Trial notes on a minibinder for a transposase IS200-like domain protein

The target was the Transposase IS200-like domain-containing protein from Bacteroidota.

Target sequence: MPQSLAKLYIHIIFHIKSTSVPIRKQDAHELYAYIGSIIKSAESIPIMINGMEDHIHILCALSKNISLAKLIEKIKSSSSKWIKGKDNYYHHFAWQGGYGGFSVSPSLHDKTTQYILKQEEHHRRLTFKEEYLLFLKEYNIQYDENYL

Starting binder sequence: SKEEAMKELIITIRIMVGFLVLSNGDLTEEEEEEFIGFWRELANIENLEQFKKLLERLIKAYEKLLKKSSPEEAVNVKFQLDYLKETYKEYFQ

The predicted pose of the binder on its target:
Amino acid sequence: MPQSLAKLYIHIIFHIKSTSVPIRKQDAHELYAYIGSIIKSAESIPIMINGMEDHIHILCALSKNISLAKLIEKIKSSSSKWIKGKDNYYHHFAWQGGYGGFSVSPSLHDKTTQYILKQEEHHRRLTFKEEYLLFLKEYNIQYDENYL
Amino acid sequence: SKEEAMKELIITIRIMVGFLVLSNGDLTEEEEEEFIGFWRELANIENLEQFKKLLERLIKAYEKLLKKSSPEEAVNVKFQLDYLKETYKEYFQ
């Protein structure tokens, strides 16, 4: 029986509405931990969650058993409810509608990636960041490098 | 099979370790070198016994990092450590 070996790695960005109160720095890590628990409950793997007062970045491995749209809906609805219940400061908290900046790195031609890899391995002068980005491209892992 | 699963697990772990190295502001230069070393060693795993031993070392390194992590950095270290421990338990216990 063939196994599915592919995972879908997703970089998701949510912004708050312009009318929403900003996320306070002291609350951010607890919010990120809560979002991580939501991702786990969807049989998905949280890898990294970061953000600023007006947005968050989520990197996760999406389970084959849930759609991206459904995961995003779960994250937004549950986290909004959770943070509103945390403190009255958040009574008017709101995520902006839609996926607000969902980004996917462009794919590269496999032939070009292999050629670059061979040349750079021969020279052995890659920075780790360059080496890591080549690894991601080799396995077709989509990631917007603007958020690295 | 366990070997096919191992290959996909290694890819996920290398994604995690790479992002740790590039984004975690609490790492010293020595810790960066250590985690880069793990990232490269993972590419050379040939069998389950090698994977088990490397995973044990990696878990210990993550536990040490978690103890000194700022609250914000600790969240992401914990996500990754939880995955490593769950993987170890599932495949090697």

The structures described here, and every verdict of better, worse or unchanged, are computational estimates, not measurements.

Trial 1 combined Glu4→Met + Ile15→Val + Phe79→Leu, the first two on the binder's helix 1 and the third on its helix 4. The modelled interface deteriorated, so the starting design remained the parent. Ile15 had packed against the target's Tyr9, Ile47, Phe135 and Ile141; Val15 kept only Tyr9 and Phe135. Phe79 had touched target Ala33, Gly36, Pro46 and Ile49, and Leu79 held just the last two. Position 4 met no target residue before or after. Two smaller greasy side chains probably filled their pockets less well, though the trial could not say which mattered more.

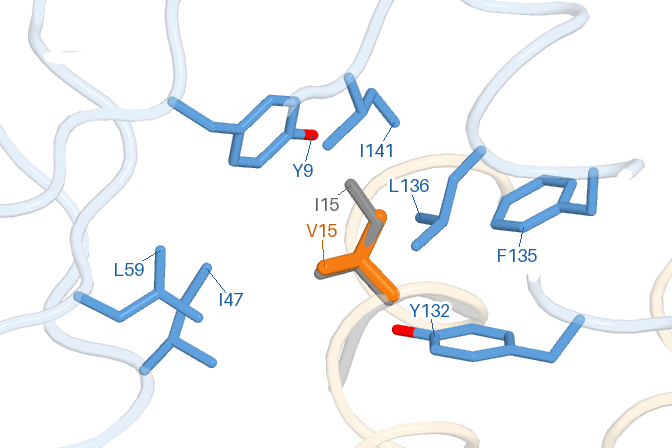
Close-up of Ile15→Val, with the old side chain in gray, the new one in orange and the target's Tyr9, Ile47, Leu59, Tyr132, Phe135, Leu136 and Ile141 in blue. In every panel, a dashed line is a polar contact in that particular model; the text goes by what most predictions agree on, which may be fewer bonds.

Trial 2 joined Phe19→Ala on helix 1 to Trp39→Phe on helix 2. Here the modelled interface improved, and the double mutant became the new parent. Phe39 still lay against the target's Phe128, Glu131, Tyr132 and Phe135, just as Trp39 had. Ala19 gave up most of what Phe19 had reached, keeping target Met48 but losing Leu59, Tyr132, Tyr143 and Leu148, while the binder's Ser23 picked up a contact with Met48. A tally of contacts would not have foretold a gain, and the pair cannot be separated.

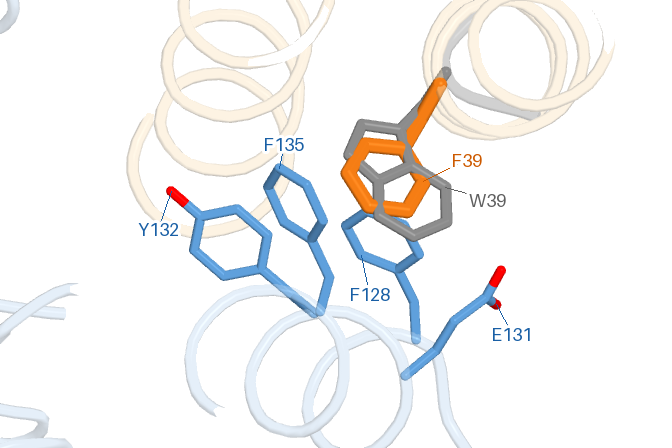
Close-up of Trp39→Phe beside the target's Phe128, Glu131, Tyr132 and Phe135.

Trial 3 tested Arg14→Lys + Leu22→Thr on helix 1, together with Gln80→Met on helix 4. It made the modelled interface worse, and the parent stayed. Lys14 remained against target Phe135. Thr22 kept Phe128 and Lys129 but lost Tyr132 and Leu148. Gln80 had used its side chain to hydrogen-bond the backbone of target Ile47; Met80 could only pack there. A shorter, more polar residue at 22 and a lost hydrogen bond at 80 are both plausible causes, but they arrived together.

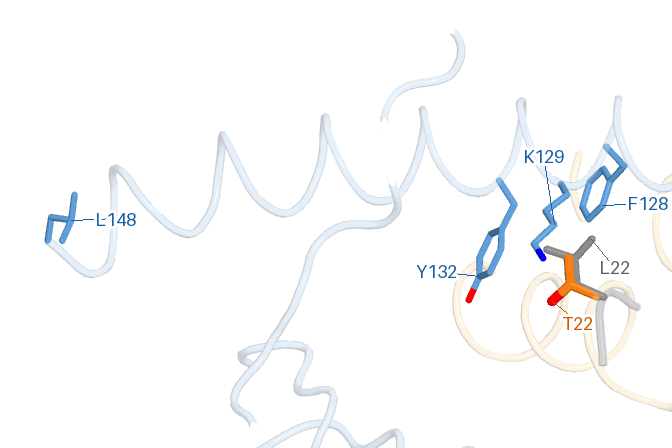
Close-up of Leu22→Thr beside the target's Phe128, Lys129, Tyr132 and Leu148.

Trial 4 placed three tyrosines at once: Met16→Tyr on helix 1, and Glu72→Tyr + Phe79→Tyr on helix 4. The modelled interface deteriorated sharply and the parent was kept. In the parent, Met16 covered target Ile47, Glu72 only came near His29, and Phe79 sat among Ala33, Gly36, Pro46 and Ile49. The model could not place the mutant reliably on the target, so it offered no new contacts to read. Added bulk at 16 and a polar hydroxyl in the greasy setting of 79 may both have hurt, but neither was isolated.

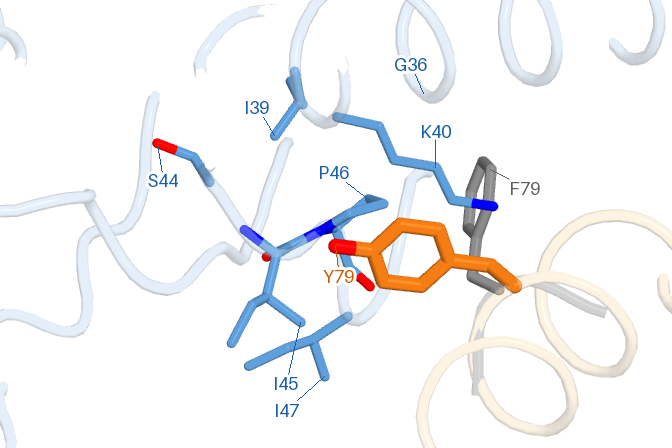
Close-up of Phe79→Tyr, the variant laid onto the earlier design's pose, with the target's Gly36, Ile39, Lys40, Ser44, Ile45, Pro46 and Ile47.

Trial 5 was a single mutation on helix 4, Tyr83→Arg. A large predicted deterioration followed, leaving the parent in place. Tyr83 had packed against target Ile45, and with Arg83 the model no longer found a dependable arrangement of the two proteins. A charged side chain is a poor substitute for an aromatic ring beside isoleucine, which probably accounts for at least part of the loss.

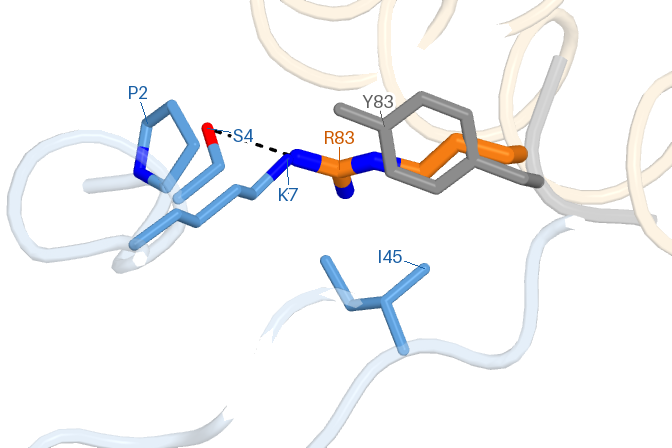
Close-up of Tyr83→Arg near the target's Pro2, Ser4, Lys7 and Ile45.

Trial 6 changed one polar residue on helix 4, Asn76→Met. The modelled interface became worse, and the parent went on unchanged. Asn76 had packed on target Met48 while its side chain hydrogen-bonded Asn50 and the backbone of Ile49. Met76 touched more residues, namely Pro46, Ile47, Met48 and Ile49, but could make neither hydrogen bond. The likeliest reading is that extra greasy contact did not repay the lost polar ones.

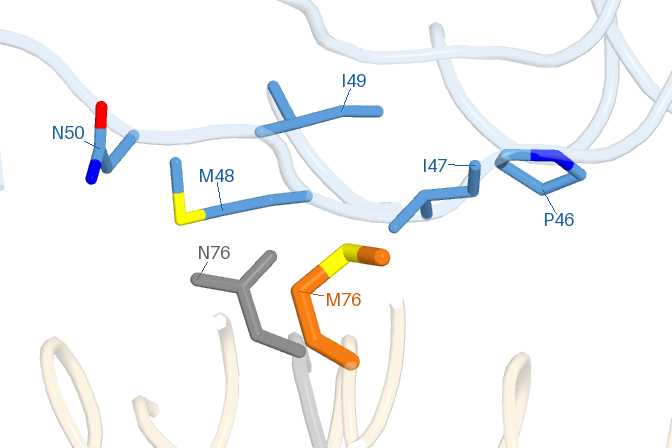
Close-up of Asn76→Met among the target's Pro46, Ile47, Met48, Ile49 and Asn50.

Trial 7 reversed a charge on helix 1 with Arg14→Glu. The modelled interface deteriorated severely, and the parent held its place. Arg14 had rested against the ring of target Phe135; for Glu14 the model gave no trustworthy placement. Positive groups commonly sit well on aromatic faces and negative ones do not, which may explain the result.

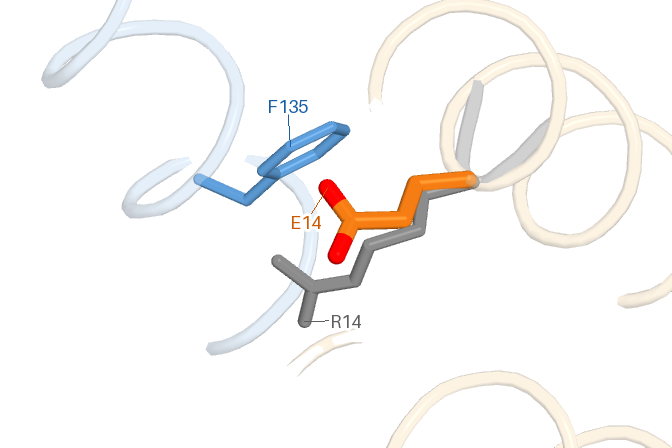
Close-up of Arg14→Glu, the variant laid onto the earlier design's pose, with the target's Phe135.

Trial 8 paired Glu8→Lys on helix 1 with Phe39→Met on helix 2. Again the modelled interface got worse, and neither mutation was carried forward. Lys8, like Glu8, lay only at the edge of the contact, close to target Tyr9 and now Leu5 as well. Met39 kept Phe128, Tyr132 and Phe135 but dropped Glu131. Elsewhere the binder's Ile11 gained Tyr9 and its Ser23 lost Met48. Losing an aromatic ring among the target's aromatic residues may have counted, but the charge change at 8 came with it.

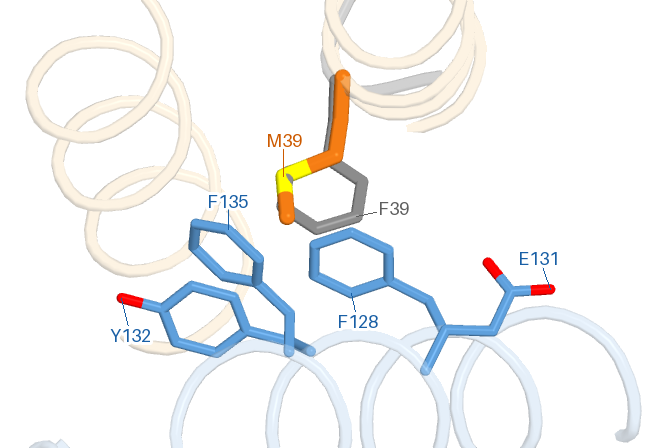
Close-up of Phe39→Met beside the target's Phe128, Glu131, Tyr132 and Phe135.

Trial 9 lengthened an acid on helix 4, Asp82→Glu. The modelled interface was essentially unchanged, so the parent was retained. Both acids formed a salt bridge with target Lys40. In the mutant, binder Glu86 also paired with Lys40, and Glu8 hydrogen-bonded the backbone of target Ala6, with no overall benefit predicted. The negative charge, present in both versions, probably matters more here than the length of the side chain.

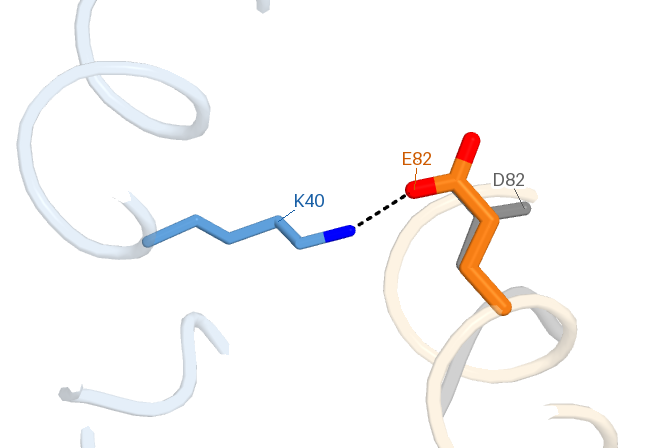
Close-up of Asp82→Glu beside the target's Lys40.

Trial 10 put three aromatic residues along helix 1: Glu8→Tyr + Arg14→Phe + Leu20→Phe. The modelled interface deteriorated, and the parent survived once more. Yet contacts had increased. Tyr8 packed on target Met1, Pro2, Leu5 and Leu108, Phe14 stayed on Phe135, and Phe20 settled on Met48, which Leu20 had only approached. The contacts do not explain the loss, and no single mutation can be blamed.

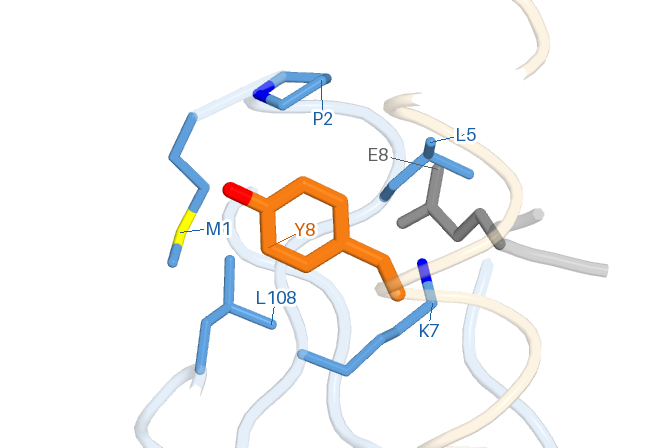
Close-up of Glu8→Tyr among the target's Met1, Pro2, Leu5, Lys7 and Leu108.

Trial 11 made a subtle swap on helix 1, Ile11→Leu. The modelled interface improved, and Leu11 entered the parent. Ile11 had packed on target Leu5 and Tyr139; Leu11 reached Tyr9, Phe135 and Tyr139. The two side chains are equally greasy and have the same number of atoms, so the gain probably came from shape, with leucine's branching better suited to this cluster of rings.

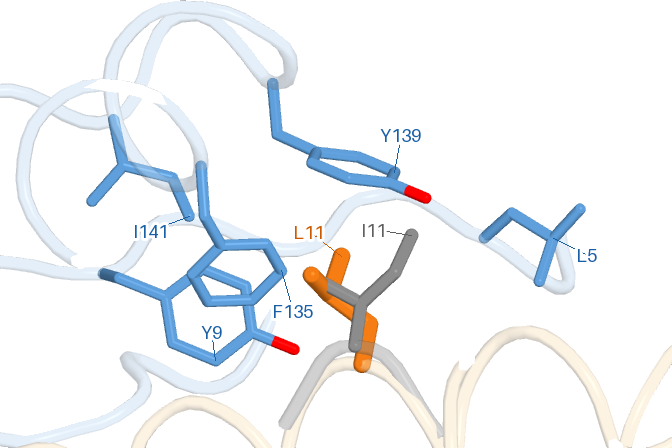
Close-up of Ile11→Leu among the target's Leu5, Tyr9, Phe135, Tyr139 and Ile141.

Trial 12 trimmed a helix 4 residue, Val75→Ala. A steep predicted deterioration resulted, and the parent was left as it stood. Val75 had touched target His29, Tyr32 and Ala33, whereas Ala75 reached only Ala33. A new hydrogen bond from binder Glu90 to the backbone of target Met1 did not make up for this. The simplest inference is that alanine was too small to fill the space.

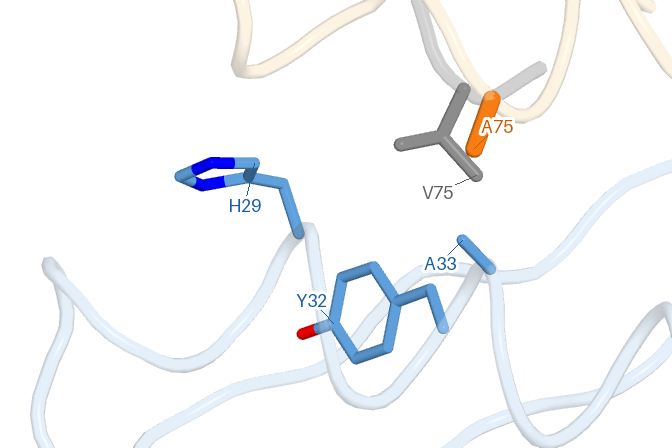
Close-up of Val75→Ala beside the target's His29, Tyr32 and Ala33.

Trial 13 returned to the start of helix 1 with Glu4→Ile. No meaningful change in the modelled interface was seen, and the parent stayed. Neither side chain made a steady contact with the target, which fits the flat result.

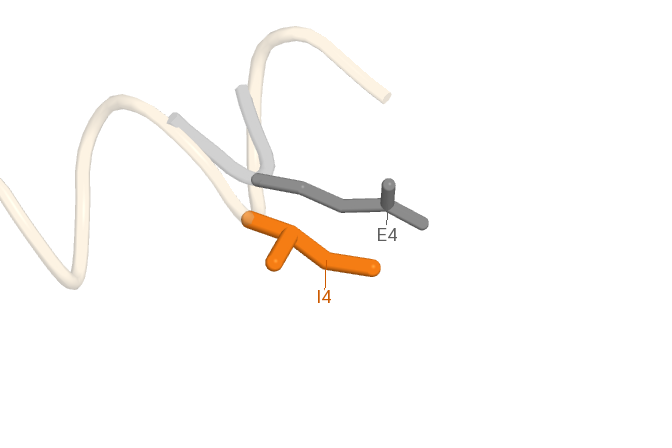
Close-up of Glu4→Ile, the old binder laid onto the new pose, with no target residue close enough to be drawn.

Trial 14 altered three helix 1 positions: Leu11→Gly + Arg14→Tyr + Gly18→Ser. The modelled interface deteriorated badly, and all three were dropped. The binder shifted on the target. Gly11, without a side chain, merely neared Tyr9 and Pro106, losing the packing Leu11 had made on Tyr9, Phe135 and Tyr139. Tyr14 and Ser18 had no steady contact, and Ile15 lost both Phe135 and its backbone hydrogen bond to Tyr132. Removing the greasy side chain at 11 is a likely contributor, but not a proven one.

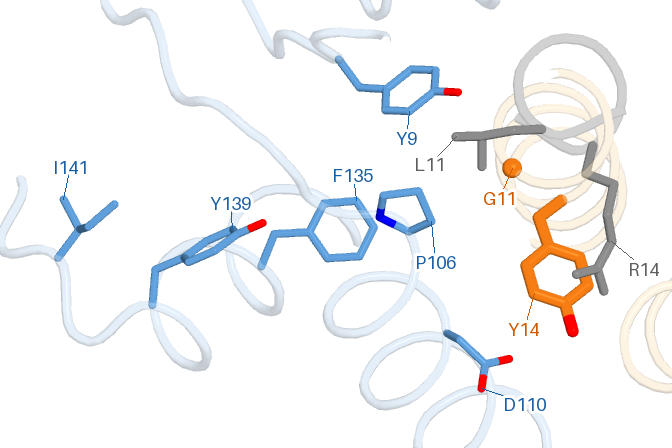
Close-up of Leu11→Gly and Arg14→Tyr near the target's Tyr9, Pro106, Asp110, Phe135, Tyr139 and Ile141.

Trial 15 brought Gly18→Arg + Leu22→Arg on helix 1 and Ile36→Thr on helix 2. The modelled interface improved, and all three mutations joined the parent. The binder shifted again, this time with Arg18 hydrogen-bonding the backbone of target Ser105, Pro106 and Ser107 and forming a salt bridge with Asp110. Arg22 packed on Leu117, and Thr36 touched nothing steadily. Leu11 and Ile15 now packed on Pro106 as well as Tyr9, while Leu11 and Arg14 left Phe135. Arg18's charge match with Asp110 offers a plausible reason, although the three mutations were never separated.

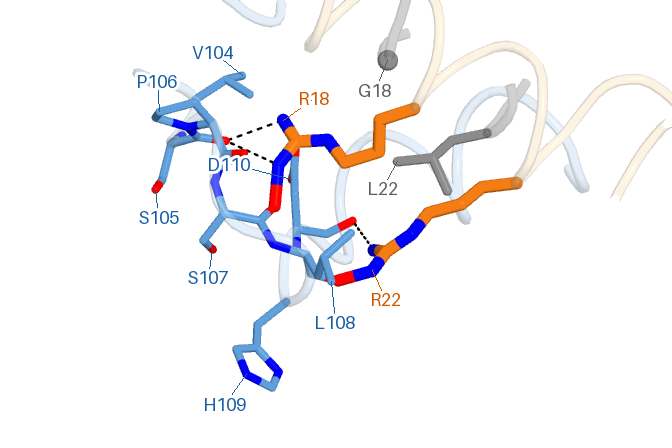
Close-up of Gly18→Arg and Leu22→Arg near the target's Val104, Ser105, Pro106, Ser107, Leu108, His109 and Asp110.

Trial 16 combined Ile15→Val + Arg22→Tyr on helix 1 with Asp82→Lys on helix 4. The modelled interface deteriorated markedly, so the parent stood. Val15 kept Ile15's contacts with target Tyr9 and Pro106. Tyr22 exchanged Leu117 for Leu108 and Gln114. Lys82 lay against target Lys40, which Asp82 had only neared in this parent. Two positive charges side by side should repel, a possible cause that the other mutations leave unconfirmed.

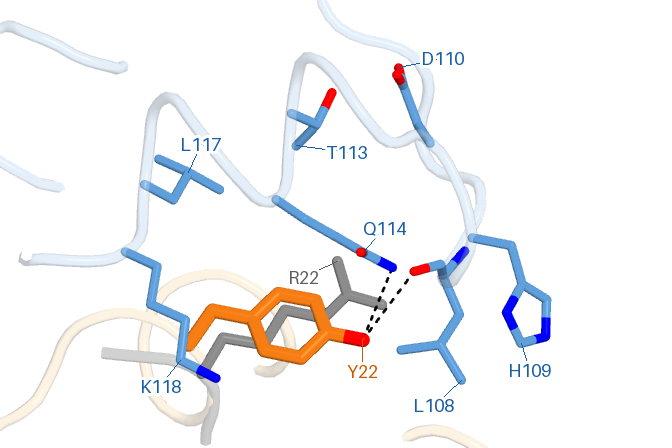
Close-up of Arg22→Tyr among the target's Leu108, His109, Asp110, Thr113, Gln114, Leu117 and Lys118.

The best design overall was therefore the parent that emerged from Trial 15. It carried Ile11→Leu + Gly18→Arg + Phe19→Ala + Leu22→Arg + Ile36→Thr + Trp39→Phe, and its modelled interface was a large improvement on the starting one.

Final binder sequence: SKEEAMKELILTIRIMVRALVRSNGDLTEEEEEEFTGFFRELANIENLEQFKKLLERLIKAYEKLLKKSSPEEAVNVKFQLDYLKETYKEYFQ

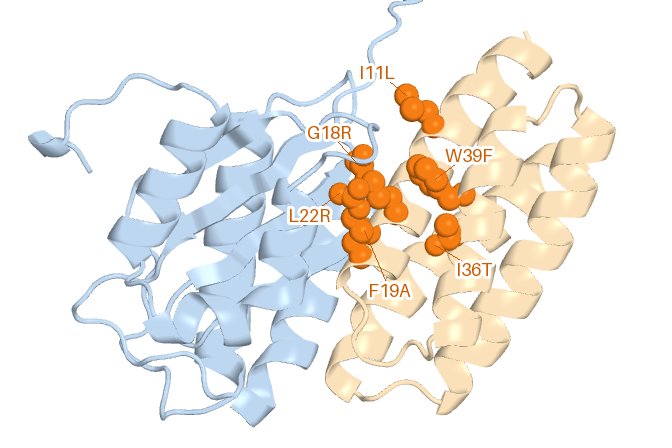
The whole final complex, with the target in pale blue, the binder in pale orange and the side chains that differ from the start shown as orange spheres.

Taken together, the predictions favored a binder that met this target with two faces. On helix 1, position 11 wanted a greasy side chain, with leucine better than isoleucine, to lie by target Tyr9 and Pro106. Ile15 shared that site, and valine there appeared only in losing combinations. Arginine at 18 suited the loop around Pro106 and nearby Asp110, though its benefit was never tested alone. On helix 4, Val75 needed its bulk against His29 and Tyr32, and Tyr83 its ring against Ile45. Phe79 filled a greasy pocket, and both of its replacements came in losing groups. Asn76 was favored for its hydrogen bonding over a greasy substitute, and Gln80 probably for the same reason. An acid at 82, near Lys40, was tolerated at either length. The predictions advised against glutamate at 14, at least in the earlier pose where that residue met Phe135, and against trading polar contacts for greasy surface. Position 4 appeared free to vary.